# Shaping a minibinder for a YCII-related protein

The target is a YCII-related domain-containing protein from Pseudomonadota.

Target sequence: MGEGMLFAIRFTDHPSEYNVRKQYLNPHLDWLKQKRGVVLAAGSLREKHNDQPVGALWVVKADHEEEALSIFSDDPFWIHDLRASVEVLSWNLAFEDMLNG

Starting binder: GEFDLAGMTPEEVVAVKEELRRALERNPIPENLARLKEFTPALSGVVARKFMAAPNEPEVRDYNRRAKKILWEADAIAKKYERIIAELAAR

A model of the two together, with the target as the first chain:
């Protein structure tokens, strides 16, 4: 009997795709708002001393890896090729209520 | 199954997308939209798994570039017909 699990999704971005990020940022943010309850956290990653994002880290709720992979299938950043790579790993909380405080 | 895309060339994947688009054009019903909506994550999964396995291989990069074009085309088709189907259902 399957139960919902958490997955970490780590993206890196193409450094030369500044125009893709600028063009699709607002559609991407709108997309994320529609994924509340499934994409539990999403944030951009930056290198030290640099405001330009180099990728993203998400925490998502899914029953298996296949479902986690499908979550971003229609993300504007994914389909317009901002992402240069992706990793999906199961993510286990140290305590049941750690995210709630 | 209908969307076993992993062994297909990009040209074969385009043909599947076009079949789904034509089906929607002829008969814009929720069942046909659902078929297209299943195609999208199936293709996306192939792309993601190829990236995870061999991100630096030129053949993987070329496949992924071509497949992502197919994905954004499929997404645009799905959005178009989602609106059309909703309008038809409203009378």
């Amino acid at each position: 009997m399957g139960e919902g699990m958490l997955f970490a999704i780590r993206f890196t971005d193409h450094p030369s795709e500044y125009n893709v990020r600028k063009q699709y940022l607002n559609p991407h943010l709108d997309w994320l708002k529609q994924k509340r309850g499934v994409v539990l956290a999403a944030g951009s990653l930056r290198e030290k001393h640099n405001d330009q994002p180099v990728g993203a880290l998400w925490v998502v709720k899914a029953d298996h890896e296949e479902e986690a992979l499908s979550i971003f299938s229609d993300d504007p950043f994914w389909i317009h090729d901002l992402r240069a790579s992706v990793e999906v790993l199961s993510w286990n909380l140290a305590f049941e209520d750690m995210l709630n405080g | 199954g209908e969307f076993d895309l992993a062994g297909m060339t990009p040209e074969e994947v385009v043909a599947v997308k076009e079949e789904l688009r034509r089906a929607l054009e002829r008969n814009p019903i929720p069942e046909n939209l659902a078929r297209l909506k299943e195609f999208t994550p199936a293709l996306s999964g192939v792309v993601a798994r190829k990236f995870m396995a061999a991100p630096n291989e030129p053949e993987v990069r070329d496949y992924n570039r071509r497949a992502k074009k197919i994905l954004w085309e499929a997404d645009a088709i799905a959005k178009k017909y989602e609106r059309i189907i909703a309008e038809l259902a409203a009378r």

All structures and binding changes here are computer predictions, not laboratory measurements.

## Along binder helices 2 and 3

Problem: The starting binder, our first parent sequence, has no reliable placement on the target. Should Arg49Met, in helix 2, make it bind worse?

Solution: Yes, it is predicted to bind worse. The mutant is not reliably placed either, so contacts cannot explain the loss.

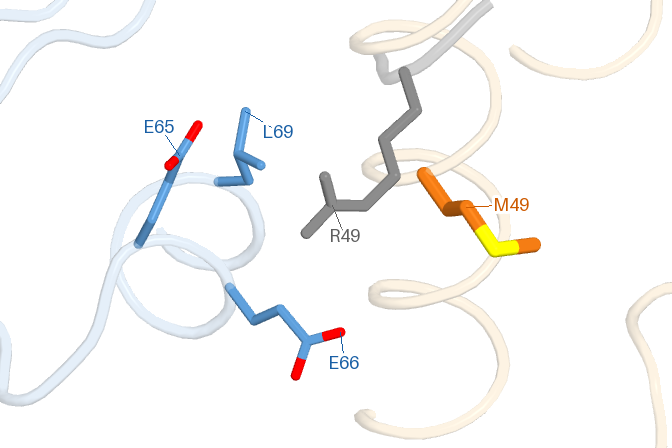
Arg49Met near target Glu65, Glu66 and Leu69, with the old side chain gray, the new one orange and target residues blue. Here and below, any dashes link polar atoms that lie close in one sampled model; only those that persist from model to model count as bonds in the text.

Problem: Is Ser44Asn, which puts a larger polar group on helix 2, likely to gain or lose affinity?

Solution: Likely neither; predicted affinity holds. Placement remains uncertain, and the parent sequence keeps serine.

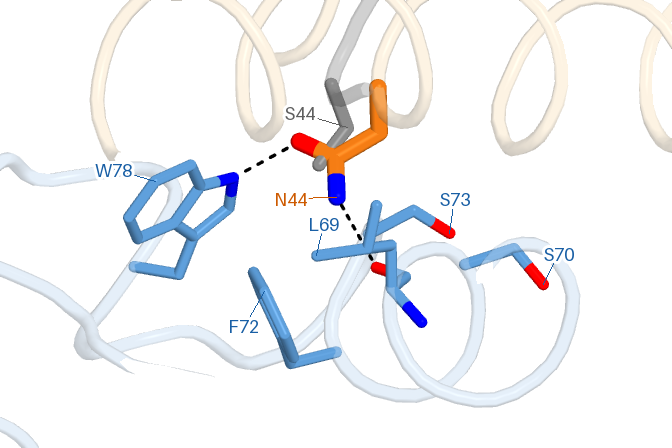
Ser44Asn with target Leu69, Ser70, Phe72, Ser73 and Trp78.

Problem: Does Asp75Glu, which lengthens an acidic side chain on helix 3, raise, lower or preserve binding?

Solution: It preserves predicted binding. The binder still has no settled position, and aspartate stays.

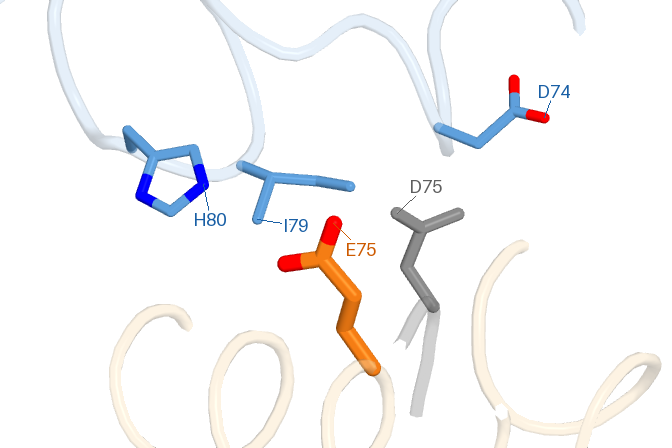
Asp75Glu with target Asp74, Ile79 and His80.

Problem: Could Trp72Arg, trading a bulky ring on helix 3 for a flexible, positive side chain, give a tighter hold?

Solution: Yes, a far tighter predicted hold, and this mutant becomes the parent sequence. The binder now docks convincingly, with Arg72 lying against target Ile79 and His80 and hydrogen bonding to the Ile79 backbone. Arginine's combination of reach and hydrogen bond donors probably anchors it.

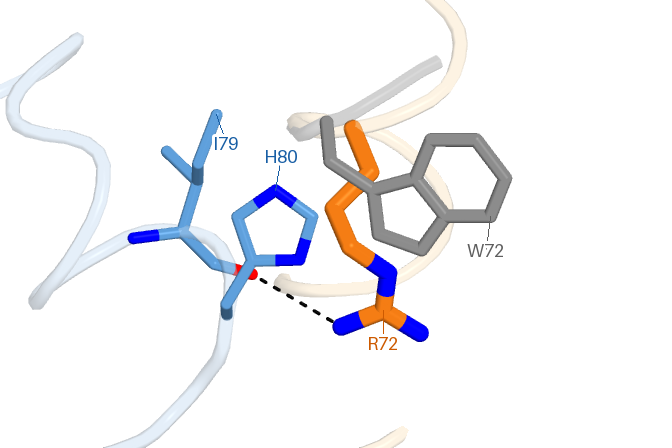
Trp72Arg with target Ile79 and His80.

## Around the target's Trp78, Ile79 and His80

Problem: On helix 2, Ser44 touches target Ser73 and hydrogen bonds to Trp78, while binder Phe51 rests on target Trp78, Ala84 and Ser85. Should Ser44Asn with Phe51Gln bind worse than the parent sequence?

Solution: Yes, predicted binding is worse. Both amides add hydrogen bonds to the target backbone, but binder Asn64 and Lys68 lose theirs to target Asp81 and Trp78, respectively. That may be a poor trade, though neither mutation can be blamed alone.

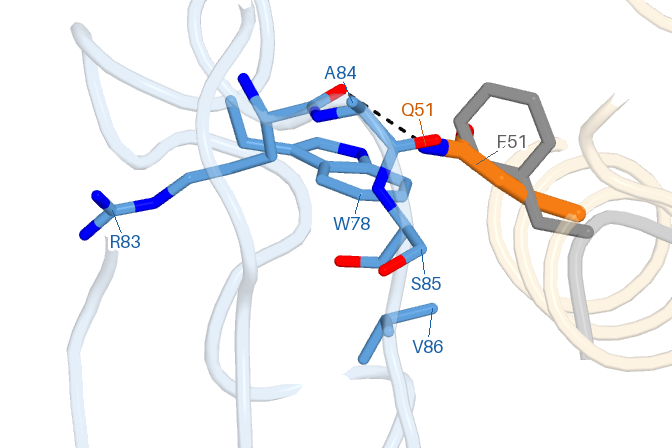
Phe51Gln with target Trp78 and Arg83 through Val86.

Problem: Lys68, on helix 3, forms a salt bridge with target Asp81, touches Trp78 and Ile79, and hydrogen bonds to the Trp78 backbone. Is Lys68Tyr likely to gain or lose affinity?

Solution: It is predicted to lose a great deal. Reliable docking disappears, plausibly because a neutral ring cannot replace the salt bridge.

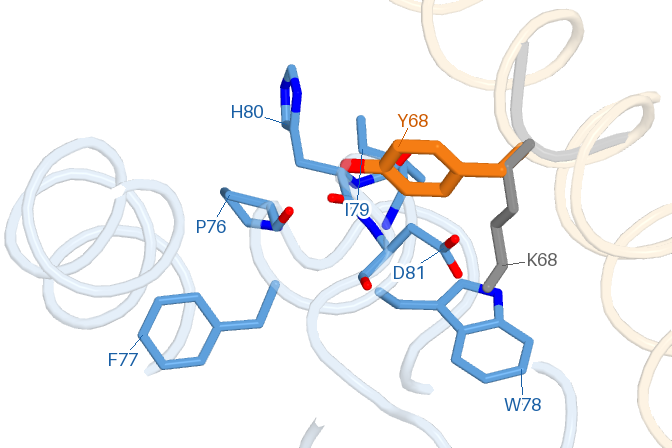
Lys68Tyr laid onto the parent sequence's pose, with target Pro76 through Asp81.

Problem: Binder Arg72 meets target Ile79 and His80. Does Arg72Ile raise, lower or preserve binding?

Solution: It sharply lowers predicted binding. Isoleucine touches only His80, and binder Asp75 loses contact with target Ile79. The missing backbone hydrogen bond is a likely cause.

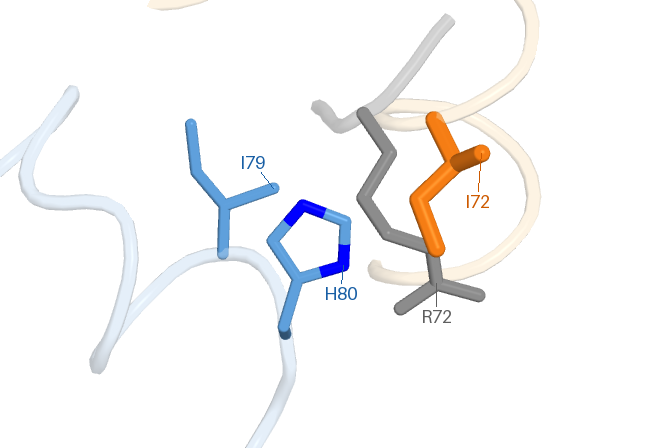
Arg72Ile with target Ile79 and His80.

Problem: Could Arg72Asn, keeping a polar group where arginine bonds to the target's Ile79 backbone, tighten the hold?

Solution: No, the modelled hold is far looser, with no dependable placement. Asparagine can donate hydrogen bonds but is probably too short here.

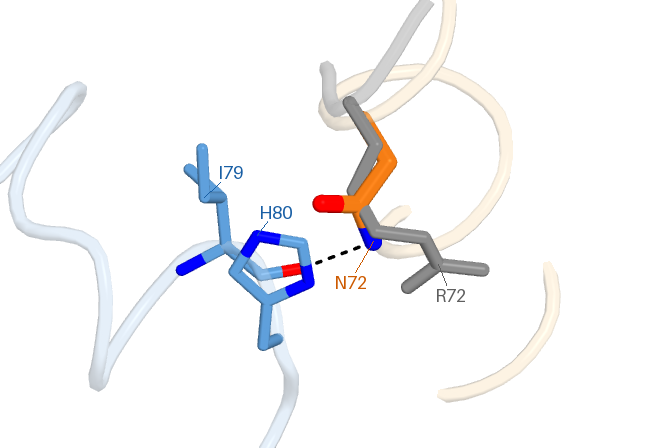
Arg72Asn with target Ile79 and His80.

Problem: Lys79, farther along binder helix 3, makes no lasting target contact. Should Lys79Ile bind worse?

Solution: Yes, it is predicted to be worse than the parent sequence. Isoleucine makes no lasting contact either, leaving the loss unexplained.

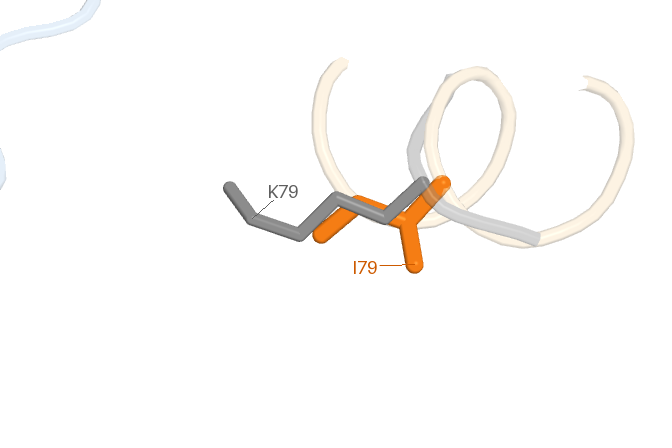
Lys79Ile, with no target residue close enough to draw.

## The middle of the binder's contact face

Problem: Ala48, on helix 2, sits against target Phe72 and Trp78. Is Ala48Trp likely to gain or lose affinity?

Solution: A large loss is predicted. The mutant no longer docks reliably, suggesting that tryptophan cannot fit where a methyl group meets two target rings.

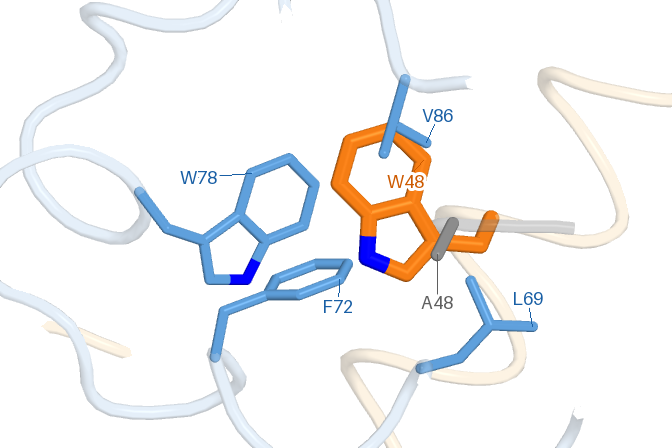
Ala48Trp with target Leu69, Phe72, Trp78 and Val86.

Problem: The binder's neighbouring Val47 also touches target Trp78. Does Val47Phe raise, lower or preserve binding?

Solution: It greatly lowers computed binding. Phenylalanine still meets Trp78, but binder Lys68 loses its hydrogen bond to that residue and its contact with target Ile79. The extra bulk may disturb the fit of helix 3.

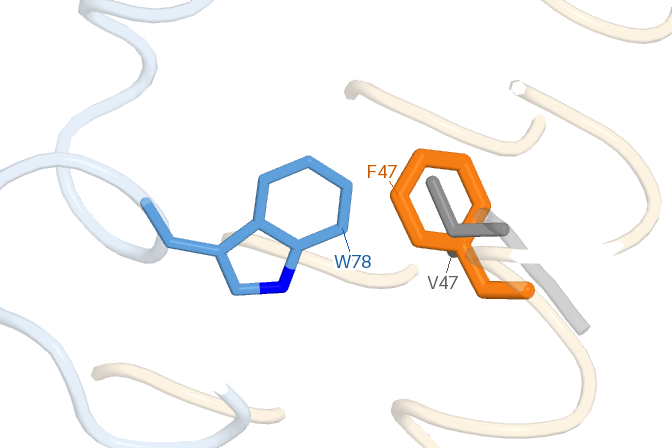
Val47Phe with target Trp78.

Problem: Could Lys68Ala, trimming the side chain that reaches target Trp78, Ile79 and Asp81, give a tighter hold?

Solution: No, the predicted hold is far looser, and placement becomes uncertain. Alanine has neither the charge nor the length this site appears to need.

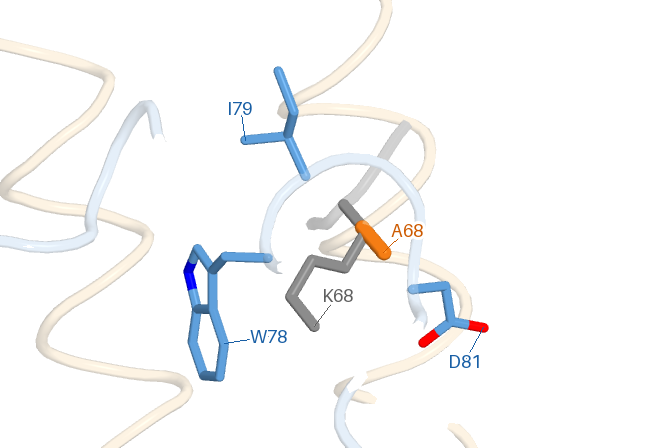
Lys68Ala with target Trp78, Ile79 and Asp81.

Problem: On helix 3, Asn64 hydrogen bonds to target Asp81, and binder Arg72 to the target's Ile79 backbone. Should Asn64Lys with Arg72Phe bind worse?

Solution: Yes, far worse in the prediction. Lys64 bonds to the target's Trp78 backbone and pairs with Asp81, but the new phenylalanine finds no steady partner. The binder shifts, and its Ser44 loses target Ser73 and Trp78. Removing arginine may contribute, although the two effects are not separated.

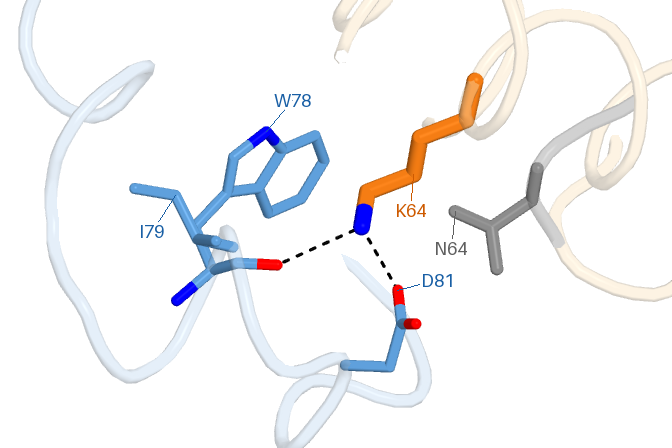
Asn64Lys with target Trp78, Ile79 and Asp81.

Problem: Lys68Arg keeps the positive charge that pairs with target Asp81. Is it likely to gain or lose affinity?

Solution: Predicted affinity falls steeply, and the mutant lacks a reliable placement. With tyrosine and alanine also faring badly, the site seems to need lysine's slim shape as well as its charge.

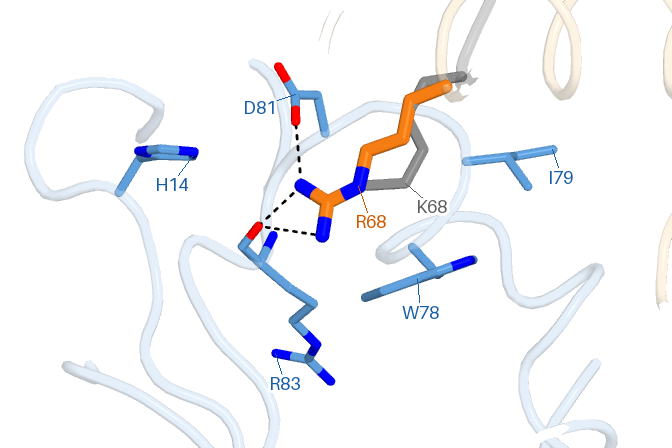
Lys68Arg with target His14, Trp78, Ile79, Asp81 and Arg83.

## The target's surface from Glu66 to Asp74

Problem: Gly45, on helix 2, has no consistent target contact. Does Gly45Val raise, lower or preserve binding?

Solution: It raises predicted binding and joins the parent sequence. Valine nestles against Glu66, Leu69 and Ser70 on a target helix, probably filling space that glycine leaves empty.

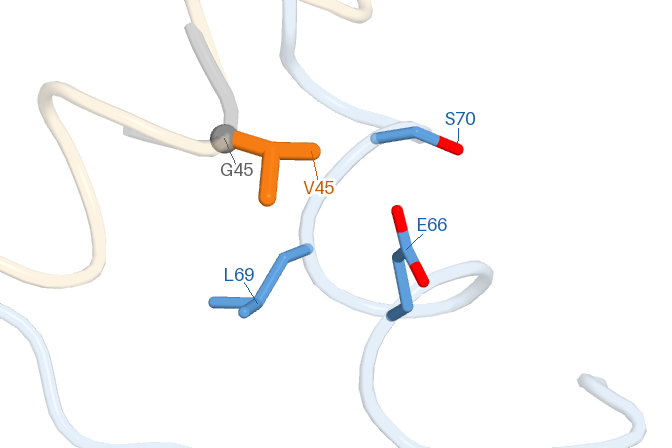
Gly45Val with target Glu66, Leu69 and Ser70.

Problem: Asp75, on helix 3, leans on target Ile79. Could Asp75Val tighten the hold?

Solution: Yes, the modelled hold is tighter, and the mutation is carried forward. Valine touches both Ile79 and Asp74 of the target. A nonpolar group probably suits the isoleucine and avoids repelling the aspartate, advantages the earlier glutamate would not offer.

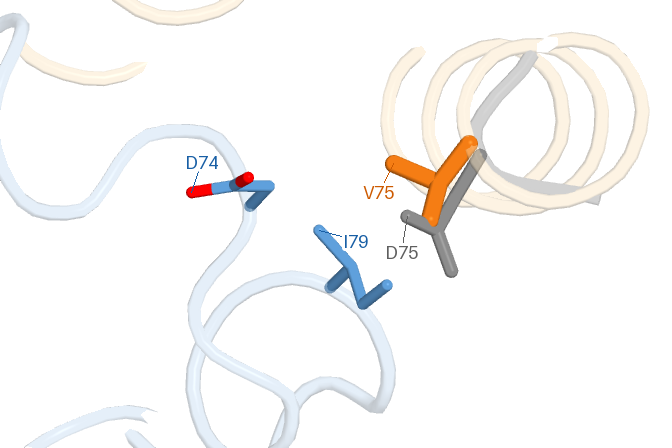
Asp75Val with target Asp74 and Ile79.

## The target's Asp81 loop and its surroundings

Problem: Binder Asn64 hydrogen bonds to target Asp81. Should Asn64Val bind worse than the parent sequence?

Solution: Yes, weaker binding is predicted. Valine makes no steady contact, and binder Met52 and Lys68 lose touch with target Leu69 and Ile79, respectively. The lost hydrogen bond seems to go uncompensated in this sequence.

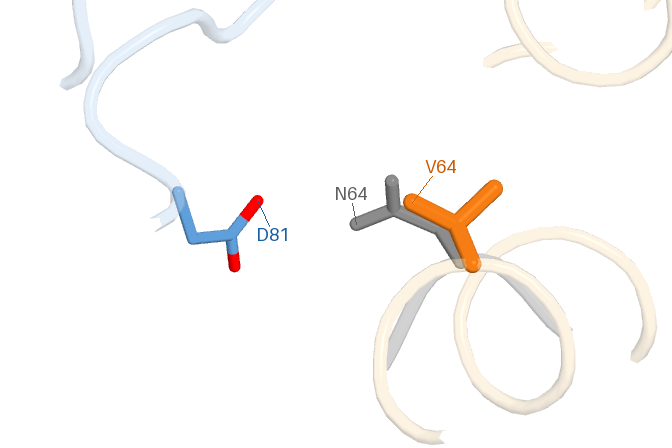
Asn64Val with target Asp81.

Problem: Binder Ala48 contacts target Phe72 and Trp78, while binder Arg72 holds target Ile79 and His80. Is Ala48Ser with Arg72Tyr likely to gain or lose affinity?

Solution: It is expected to lose heavily. Serine touches target Leu69 and Trp78 but not Phe72, and tyrosine keeps arginine's packing without its backbone hydrogen bond. Either change could be responsible.

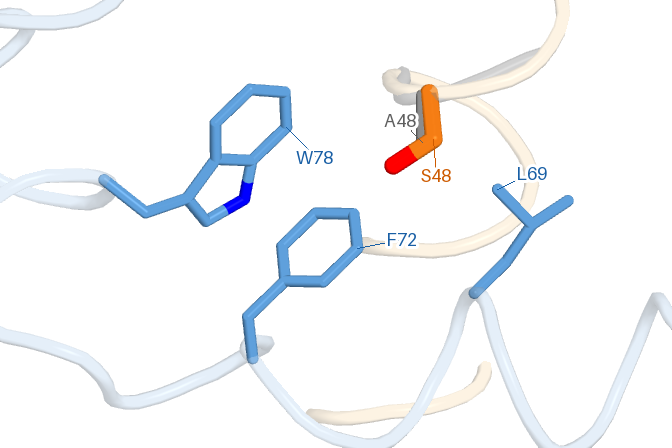
Ala48Ser with target Leu69, Phe72 and Trp78.

Problem: Binder Phe51 now rests on target Trp78, Ala84, Ser85 and Val86, and binder Asn64 bonds to target Asp81. Does Phe51Gln with Asn64Val raise, lower or preserve binding?

Solution: It raises predicted binding, and both mutations are kept. Gln51 hydrogen bonds to the backbone of target Arg83 and Ala84, while Val64 only grazes Asp81. Binder Lys68 switches its backbone bond from target Trp78 to Arg83. Since Asn64Val alone is unfavorable, glutamine helps here, perhaps through this rearranged network. Its poorer showing alongside Ser44Asn suggests the benefit depends on context.

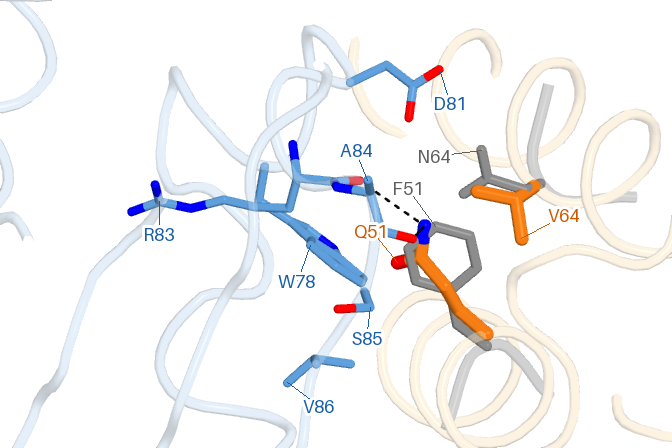
Phe51Gln and Asn64Val with target Trp78, Asp81 and Arg83 through Val86.

## The whole interface

The best design carries Gly45Val, Phe51Gln, Asn64Val, Trp72Arg and Asp75Val. It has a confidently modelled interface and is predicted to bind far better than the start.

Final binder: GEFDLAGMTPEEVVAVKEELRRALERNPIPENLARLKEFTPALSVVVARKQMAAPNEPEVRDYVRRAKKILREAVAIAKKYERIIAELAAR

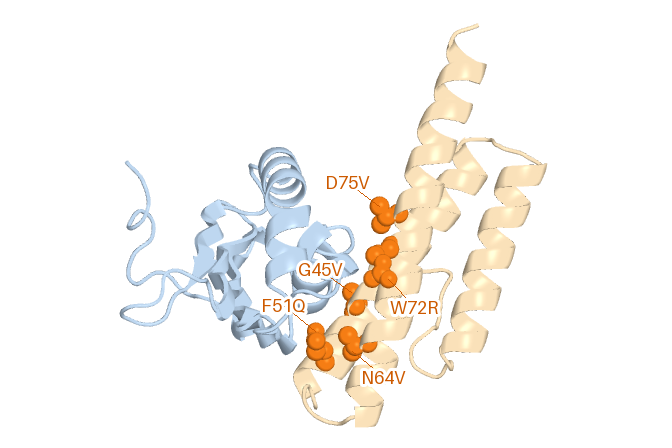
The final complex, with the target pale blue, the binder pale orange and side chains that differ from the start as orange spheres.

The predictions favor two specific anchors on binder helix 3: lysine at 68, pairing with target Asp81, and arginine at 72, reaching the target's Ile79 backbone. Nonpolar Leu71 and Val75 on the binder add packing around that isoleucine.

On helix 2, they favor compact side chains against target Trp78, namely Ser44, Val47 and Ala48, and a valine at 45 to meet the target helix. In the final model, binder Arg49 forms a salt bridge with target Glu66, while binder Met52 and Pro55 lie along the target strand from Ser85 to Val88. Glutamine at binder position 51 suits the nearby target backbone when paired with valine at 64.

They argue against bulky rings at binder positions 47 and 48, against Arg49Met and Lys79Ile, and against replacing either anchor, even when, as in Lys68Arg, the charge is preserved.